The starting design is a 91-residue, three-helix minibinder aimed at Testis-expressed sequence 11 from Pelobates cultripes. Its first two helices lie along a largely helical face of the target, and the third touches one end of that site. All structures and effects on binding described here come from a prediction model, not from laboratory tests.

Target sequence: MMSDACLLSYKLSLFCTCDRLILVAQKSCLLMAAAVDMDRAREATDHSEQVELLTKSLNHIQLCQEIWRVLQSTGDFSQDPTEVLLLLYEFEIRAKLNDPRLETVVEAVWELPMLNLKTLETIAHLSMEAPAYYPTICKRALQGALSLHKKQDPMDITRFR

Starting design: GDREASALYRRVFARLYRELRTPEEKELASDFLDDLQEDLAELGRRYRERLSEEDRREVWERLNEEALMEIIVRNAEKYMRRLRRLRARRR

Folding the sequences together gives this model.
Amino acid sequence: MMSDACLLSYKLSLFCTCDRLILVAQKSCLLMAAAVDMDRAREATDHSEQVELLTKSLNHIQLCQEIWRVLQSTGDFSQDPTEVLLLLYEFEIRAKLNDPRLETVVEAVWELPMLNLKTLETIAHLSMEAPAYYPTICKRALQGALSLHKKQDPMDITRFR
Amino acid sequence: GDREASALYRRVFARLYRELRTPEEKELASDFLDDLQEDLAELGRRYRERLSEEDRREVWERLNEEALMEIIVRNAEKYMRRLRRLRARRR
């Protein structure tokens, strides 16, 4: 017990202050909690239960976004996927809830500095799977994906059709 | 750094997620993560209150690091006991 606590304290003192470690633990826990409840919502057959689970998951995501903003202010996280993951989770949840705030999430995705093909393909897929069906968002995502593919491999455009 | 701690938590939680088979197990995992989140939030609140009282920072940081470990272990042990009981009951 004492040697385990000393080792943990040493490792923590090398990397960050205790407050940042608590925030990292909270972020990781909330992302996983949201993912679990989203998975439960996919399996639920009762609509009221689906809405409850999606709403609970959205609350986890919103709190995680607040914690992430604090973490970003304390260091360099330019390569960390957390912001993209939070936006994709929020997009999926709001699309499934037919929440009008979905458009705000779409604009935040387009403002990402490192928007990639996989993110755009995921948005297109979720847009078509949503109960309300979002063809305009899907088209925008597919057009963005095609534009990115042309920049990477202009001779391989046929894969998208 | 923060990246190494985040990676550690991701490995632990990914193992948890792969082991879930039934809706009851998924509900148990959701309860565990909710309880863990509540304990972590309370620890963060208490840590920030103690810093604002201008106590010795070095002592408080060490005590809160130990508390963070204890919260994680306690919740994991509670979750594992409940999971074993659930699986032993066999539906």
């Amino acid at each position: 017990m004492m040697s385990d606590a000393c080792l943990l304290s040493y490792k923590l003192s090398l990397f960050c202050t205790c407050d940042r470690l608590i925030l990292v633990a909270q972020k990781s826990c909330l992302l996983m909690a949201a993912a679990v409840d989203m998975d439960r919502a996919r399996e639920a057959t009762d609509h009221s239960e689906q809405v409850e689970l999606l709403t609970k998951s959205l609350n986890h995501i919103q709190l995680c976004q607040e914690i992430w903003r604090v973490l970003q202010s304390t260091g360099d996280f330019s390569q960390d996927p957390t912001e993209v993951l939070l936006l994709l989770y929020e997009f999926e949840i709001r699309a499934k809830l037919n929440d009008p705030r979905l458009e705000t999430v779409v604009e935040a995705v387009w403002e990402l500095p490192m928007l990639n093909l996989k993110t755009l393909e995921t948005i297109a897929h979720l847009s078509m799977e949503a109960p309300a069906y979002y063809p305009t968002i899907c088209k925008r995502a597919l057009q963005g994906a095609l534009s990115l593919h042309k920049k990477q491999d202009p001779m391989d455009i046929t894969r998208f059709r | 750094g923060d990246r190494e701690a985040s990676a550690l938590y991701r490995r632990v939680f990914a193992r948890l997620y792969r082991e879930l088979r039934t809706p009851e197990e998924k509900e148990l995992a959701s309860d565990f993560l909710d309880d863990l989140q509540e304990d972590l939030a309370e620890l963060g609140r208490r840590y920030r209150e103690r810093l604002s009282e201008e106590d010795r920072r070095e002592v408080w940081e060490r005590l809160n690091e130990e508390a963070l470990m204890e919260i994680i272990v306690r919740n994991a042990e509670k979750y594992m006991r409940r999971l074993r009981r659930l699986r032993a009951r066999r539906r």

## Mutant 1

What does E27I/L40Y, in the binder's second helix, do to the starting design?

It is predicted to be very harmful. Glu27 originally rests against target Arg40, and Leu40 against target Ala25 and Gln26, but the mutant cannot be placed reliably. Tyrosine may be too bulky for the leucine's space, though the replacements are not tested separately.

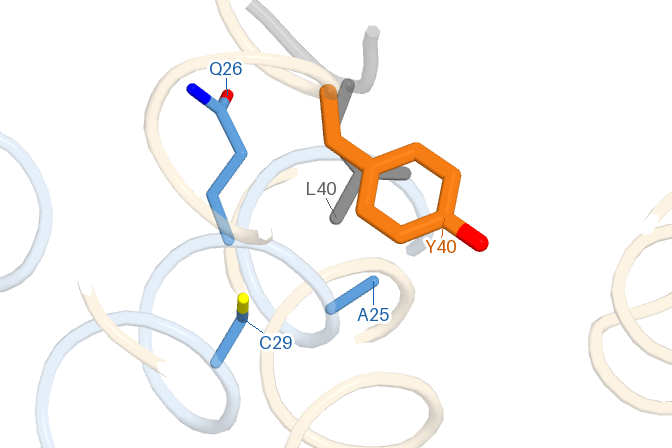
L40Y is overlaid on the earlier pose near target Ala25, Gln26 and Cys29, with the old side chain gray, the new one orange and target residues blue. In every panel, a dashed line is a polar contact in that particular model; a bond that most other predictions lack is treated as absent in the text.

## Mutant 2

How does S30F/E61K fare?

Predicted affinity is much lower. Ser30, in the second helix, hydrogen-bonds to target Asp37, Arg40 and Lys56, while third-helix Glu61 only grazes target Cys18. No dependable binding arrangement emerges. Phenylalanine cannot make serine's hydrogen bonds and probably crowds this polar spot.

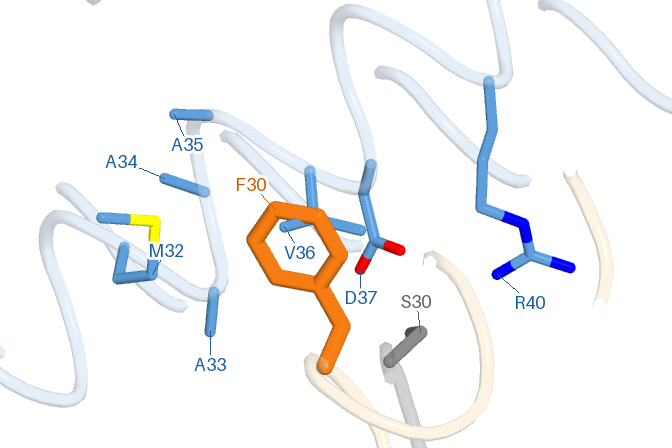
S30F is overlaid on the earlier pose beside target Val36, Asp37 and Arg40.

## Mutant 3

What follows from Y9M/F13A in the first helix?

The pair is predicted to be very harmful. Tyr9 covers target Val24, Ala25 and Ser28, and Phe13 covers target Ser28, Cys29 and Met32. In the mutant the binder moves, bringing Met9 to target Ile22 and Gln26, and Ala13 to target Leu8. The rings may be what holds this helix in place.

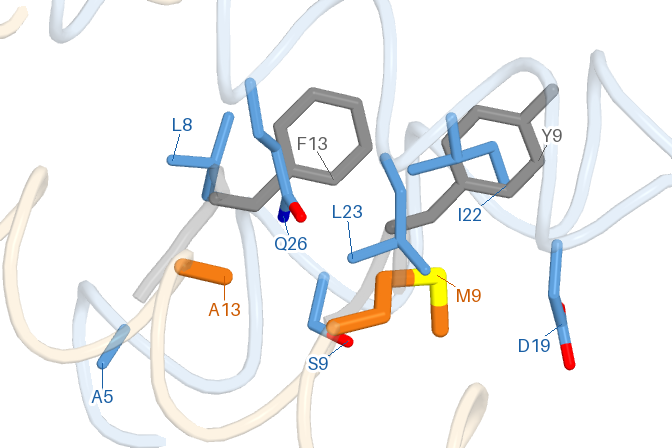
Y9M/F13A is shown near target Leu8, Ile22 and Gln26, with the old binder overlaid on the new pose.

## Mutant 4

What about Y9N/L43I?

Predicted affinity is again far lower. Tyr9 normally lies over target Val24 and Ala25, and second-helix Leu43 against target Ile22; the mutant's position is uncertain. Small, polar asparagine is a poor substitute for a ring on a nonpolar patch, although isoleucine's different branching may also matter.

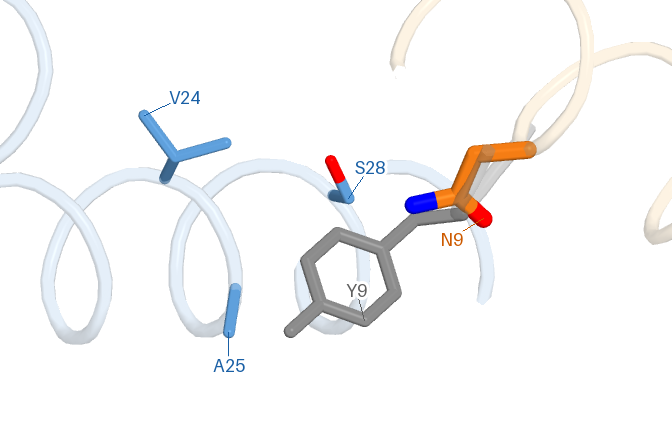
Y9N is overlaid on the earlier pose beside target Val24, Ala25 and Ser28.

## Mutant 5

How does the second helix respond to L33K/A41T?

These replacements are predicted to be strongly harmful. Leu33 nestles among target Cys29, Met32, Ala33 and Val36, whereas Ala41 just brushes target Gln26. The mutant finds no trustworthy placement, plausibly because burying lysine's charge among nonpolar groups is costly.

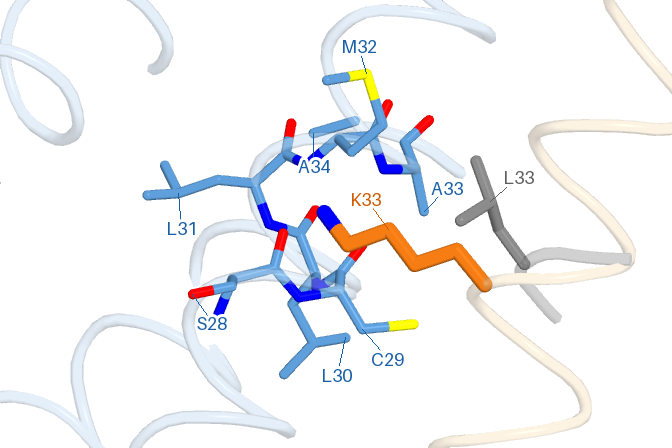
L33K is overlaid on the earlier pose among target Cys29, Met32 and Ala33.

## Mutant 6

What is the effect of R10D/L68V?

It is predicted to be helpful. First-helix Arg10 sits near target Lys27, a like charge. Asp10 instead forms a salt bridge with that lysine and a hydrogen bond to target Ser28, though it also approaches the target's negative Asp80. In the third helix, Val68 keeps leucine's contact with target Leu21 but loses target Ile22. Turning repulsion into attraction is the likelier explanation, although neither replacement is isolated. Both carry forward in the new running best.

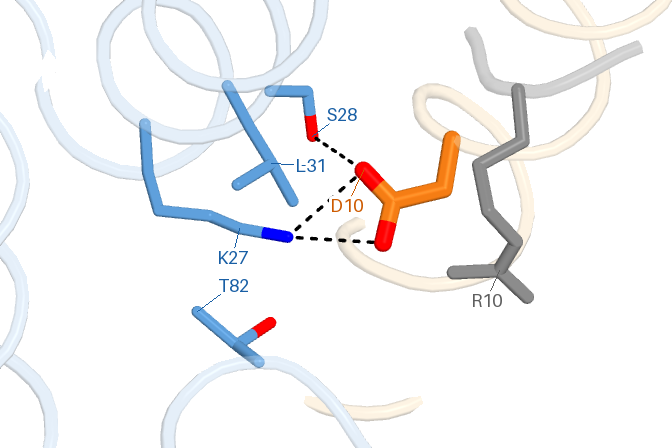
R10D is shown with target Lys27, Ser28, Leu31 and Thr82.

## Mutant 7

How does E27N/R62M/E77H compare with the running best?

The set is predicted to be harmless, with no clear gain. Asn27 hydrogen-bonds to target Arg40, where glutamate rested before. On the third helix, position 62 has no lasting target contact either way, and position 77 loses a faint one with target Met2. The binder shifts, trading some contacts for others, and the running best stands.

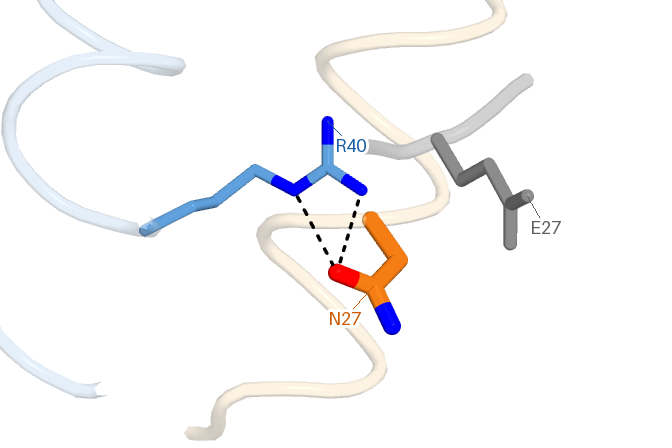
E27N is shown beside target Arg40.

## Mutant 8

What happens with S30G/L33G/L36I, all in the second helix?

Predicted affinity is lower. Gly30 loses serine's hydrogen bonds to target Asp37, Arg40 and Lys56, and Gly33 gives up nearly all of leucine's contact with target Cys29, Met32 and Ala33. Ile36 meets target Cys29 just as leucine does. The glycines are the likelier cause, since they leave gaps and tend to destabilize helices.

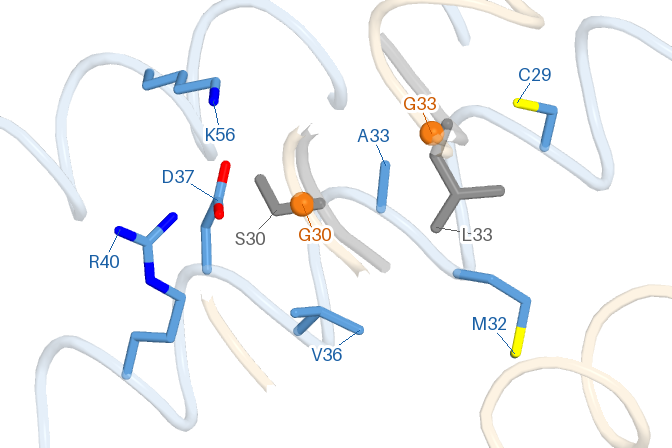
S30G/L33G is shown with target Cys29, Met32, Ala33, Asp37, Arg40 and Lys56.

## Mutant 9

Where does D2E/Y9E/P23A leave the design?

This mutant is predicted to be harmful. At the start of the first helix, Asp2 touches target Phe77 and forms a salt bridge with target Arg20. Tyr9 covers target Val24 and Ala25, and second-helix Pro23 skims target Glu43. The binder moves, and none of the new residues keeps a stable contact. A charge at position 9 probably suits that nonpolar patch poorly.

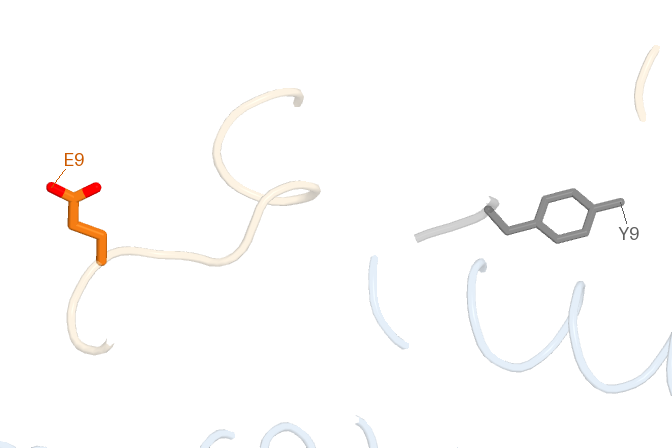
Y9E is shown with the old binder overlaid on the new pose and no target residue near enough to draw.

## Mutant 10

What does G1A/A14V do?

Predicted affinity is essentially unchanged. Terminal Gly1 grazes target Phe15 and Cys16, a contact alanine lacks, and first-helix Val14 brushes target Met32 as lightly as alanine does. Both positions appear peripheral, and the running best stays.

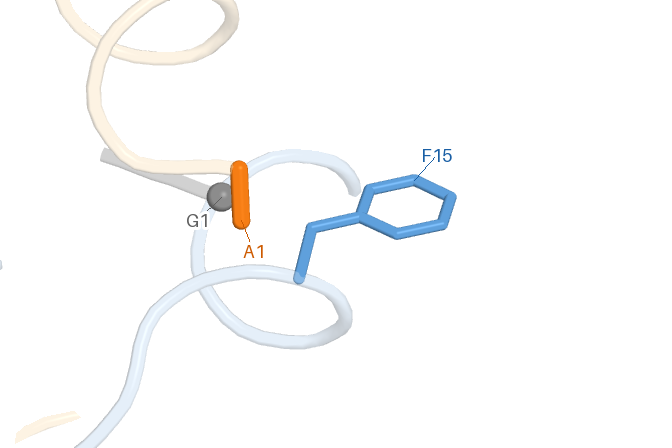
G1A is shown near target Phe15.

## Mutant 11

How does D2P/A29Y/L36I perform?

Predicted affinity is higher. Pro2 gives up aspartate's salt bridge with target Arg20 but stays against target Phe77. In the second helix, Tyr29 reaches target Met32 and Val36, which alanine does not, and Ile36 retains target Cys29. The binder resettles, with its Arg3 meeting target Asp76. Extra nonpolar coverage may help, as may proline's good fit at the start of a helix, but the credit cannot be divided. All three replacements join the running best.

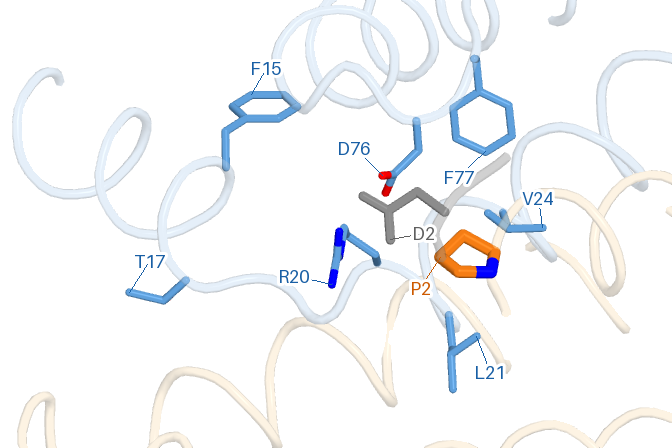
D2P is shown with target Arg20, Leu21, Val24, Asp76 and Phe77.

## Mutant 12

What comes of P2E/E61R?

The pair is predicted to be harmful. Glu2 keeps proline's contact with target Phe77 and adds a salt bridge to target Arg20, while Arg61 sits more firmly against target Leu21 than glutamate does. These added contacts do not explain the decline, a reminder that an extra salt bridge guarantees nothing.

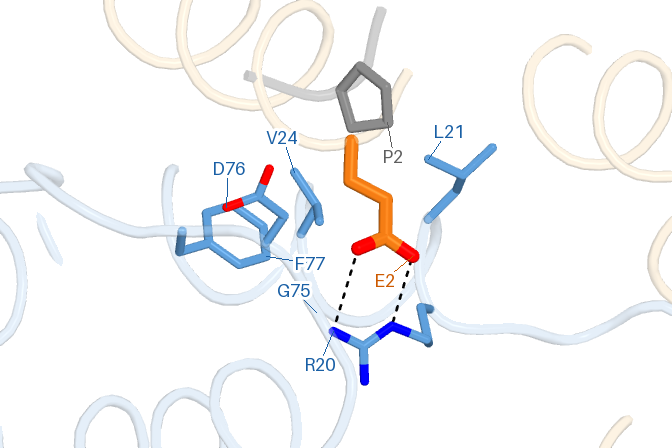
P2E is shown with target Arg20, Asp76 and Phe77.

## Mutant 13

And P2V/G44L/E61D?

Predicted affinity is lower than for the running best. Val2 extends beyond target Phe77 to Arg20, Leu21 and Asp76. Second-helix Leu44 meets target Asp19 and Ile22, where glycine hardly reaches, and position 61 remains marginal near target Leu21. The contacts again offer no explanation, though this mutant and the previous one both remove Pro2.

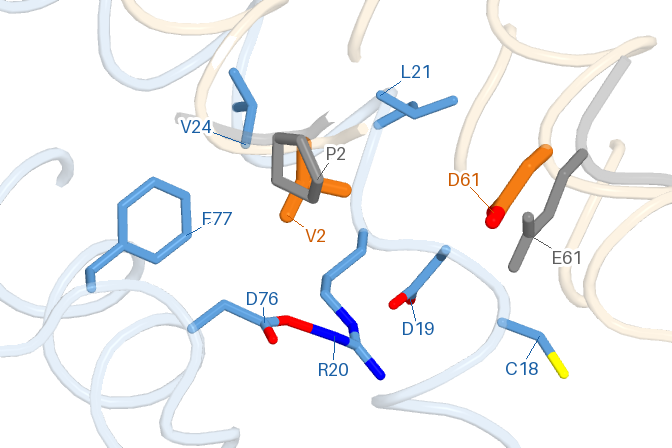
P2V/E61D is shown with target Cys18, Arg20, Leu21, Asp76 and Phe77.

## Mutant 14

What results from Y9V/Y17V/Y29W?

The combination is predicted to be very harmful. Val9 touches target Ser28 in place of Val24 and Ala25. First-helix Val17 retains target Met32 and Val36 but loses tyrosine's hydrogen bond to target Asp39. Trp29 keeps target Val36 but not Met32. The valines are probably too short to do the tyrosines' work.

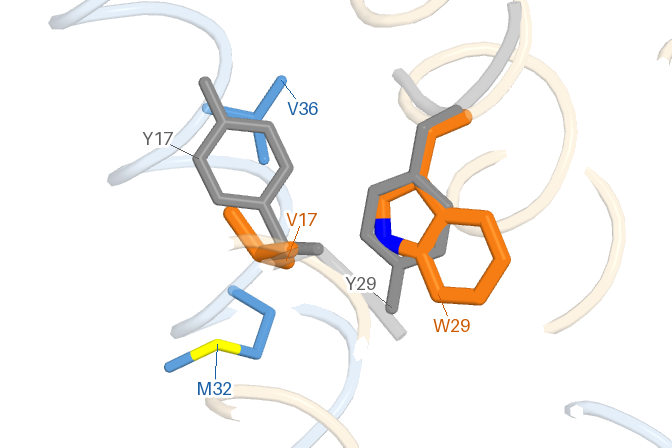
Y17V/Y29W is shown near target Met32 and Val36, with the old binder overlaid on the new pose.

## Mutant 15

How does Y17D/A41K turn out?

Predicted affinity is much lower. Asp17 loses tyrosine's hold on target Met32, Val36 and Asp39, and Lys41 loses alanine's light touch on target Gln26. The binder moves, and its Asp10 parts from target Lys27. Aspartate offers little nonpolar surface and would be expected to repel target Asp39, making it the main suspect.

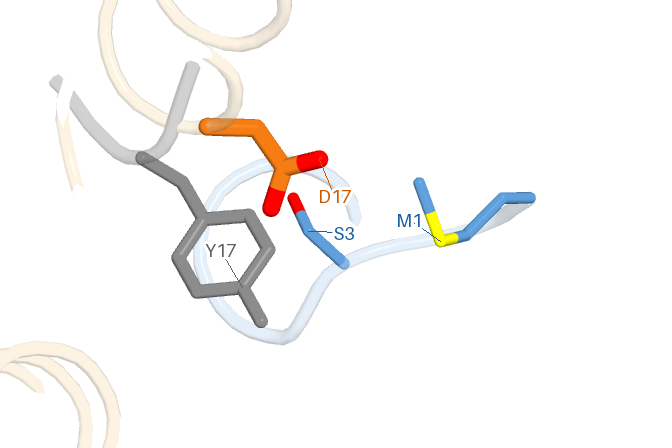
Y17D is shown near target Met1 and Ser3, with the old binder overlaid on the new pose.

## Mutant 16

What does E27K/Y29N/D34L do to the second helix's interface?

It is predicted to be harmless, leaving the running best in place. Lys27 rests against target Arg40 as glutamate does. Asn29 loses target Met32 and only skims Val36, while Leu34 loses aspartate's salt bridge to target Lys56 and hydrogen bond to His60. Contacts do not explain this tolerance, which cautions against crediting Tyr29 alone for the gain in mutant 11.

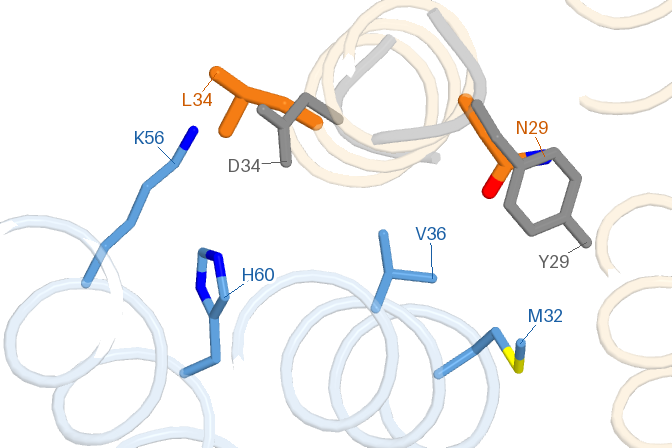
Y29N/D34L is shown with target Met32, Val36, Lys56 and His60.

## What the target wants

The best design overall is mutant 11, which carries D2P/R10D/A29Y/L36I/L68V. Its predicted affinity is far higher than the starting design's, and its interface is modelled with confidence.

Final design: GPREASALYDRVFARLYRELRTPEEKELYSDFLDDIQEDLAELGRRYRERLSEEDRREVWERLNEEAVMEIIVRNAEKYMRRLRRLRARRR

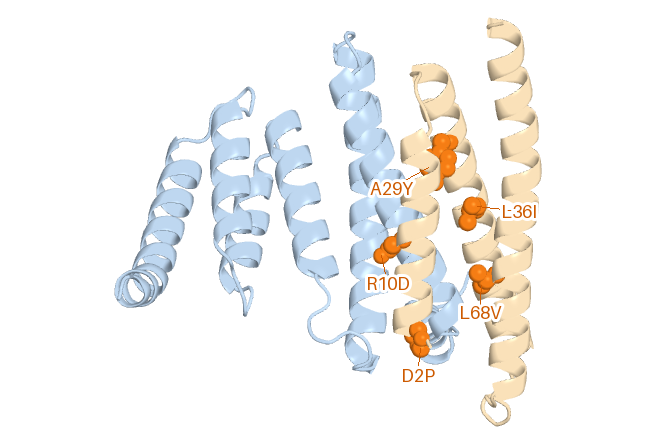
The final complex shows the target in pale blue, the binder in pale orange and side chains differing from the start as orange spheres.

The predictions favor nonpolar coverage of the target helix from Ile22 to Val36. Binder Tyr9, Phe13 and Tyr17 supply rings, with Tyr17 also hydrogen-bonding to target Asp39, while Leu33, Leu40, Leu43 and leucine or isoleucine at 36 supply aliphatic surface. Around this core, the favored choices are an acid at binder position 10 facing target Lys27, a small polar serine at 30 near target Asp37, Arg40 and Lys56, and possibly proline at 2 beside target Phe77. Binder positions 1, 14, 27, 29, 34, 62 and 77 appear more forgiving.

The predictions argue against shrinking the first helix's rings, putting charges at binder positions 9, 17 or 33, adding bulk at 30 or 40, and using glycine at 30 or 33. Because every mutant combines replacements, each of these preferences remains an inference.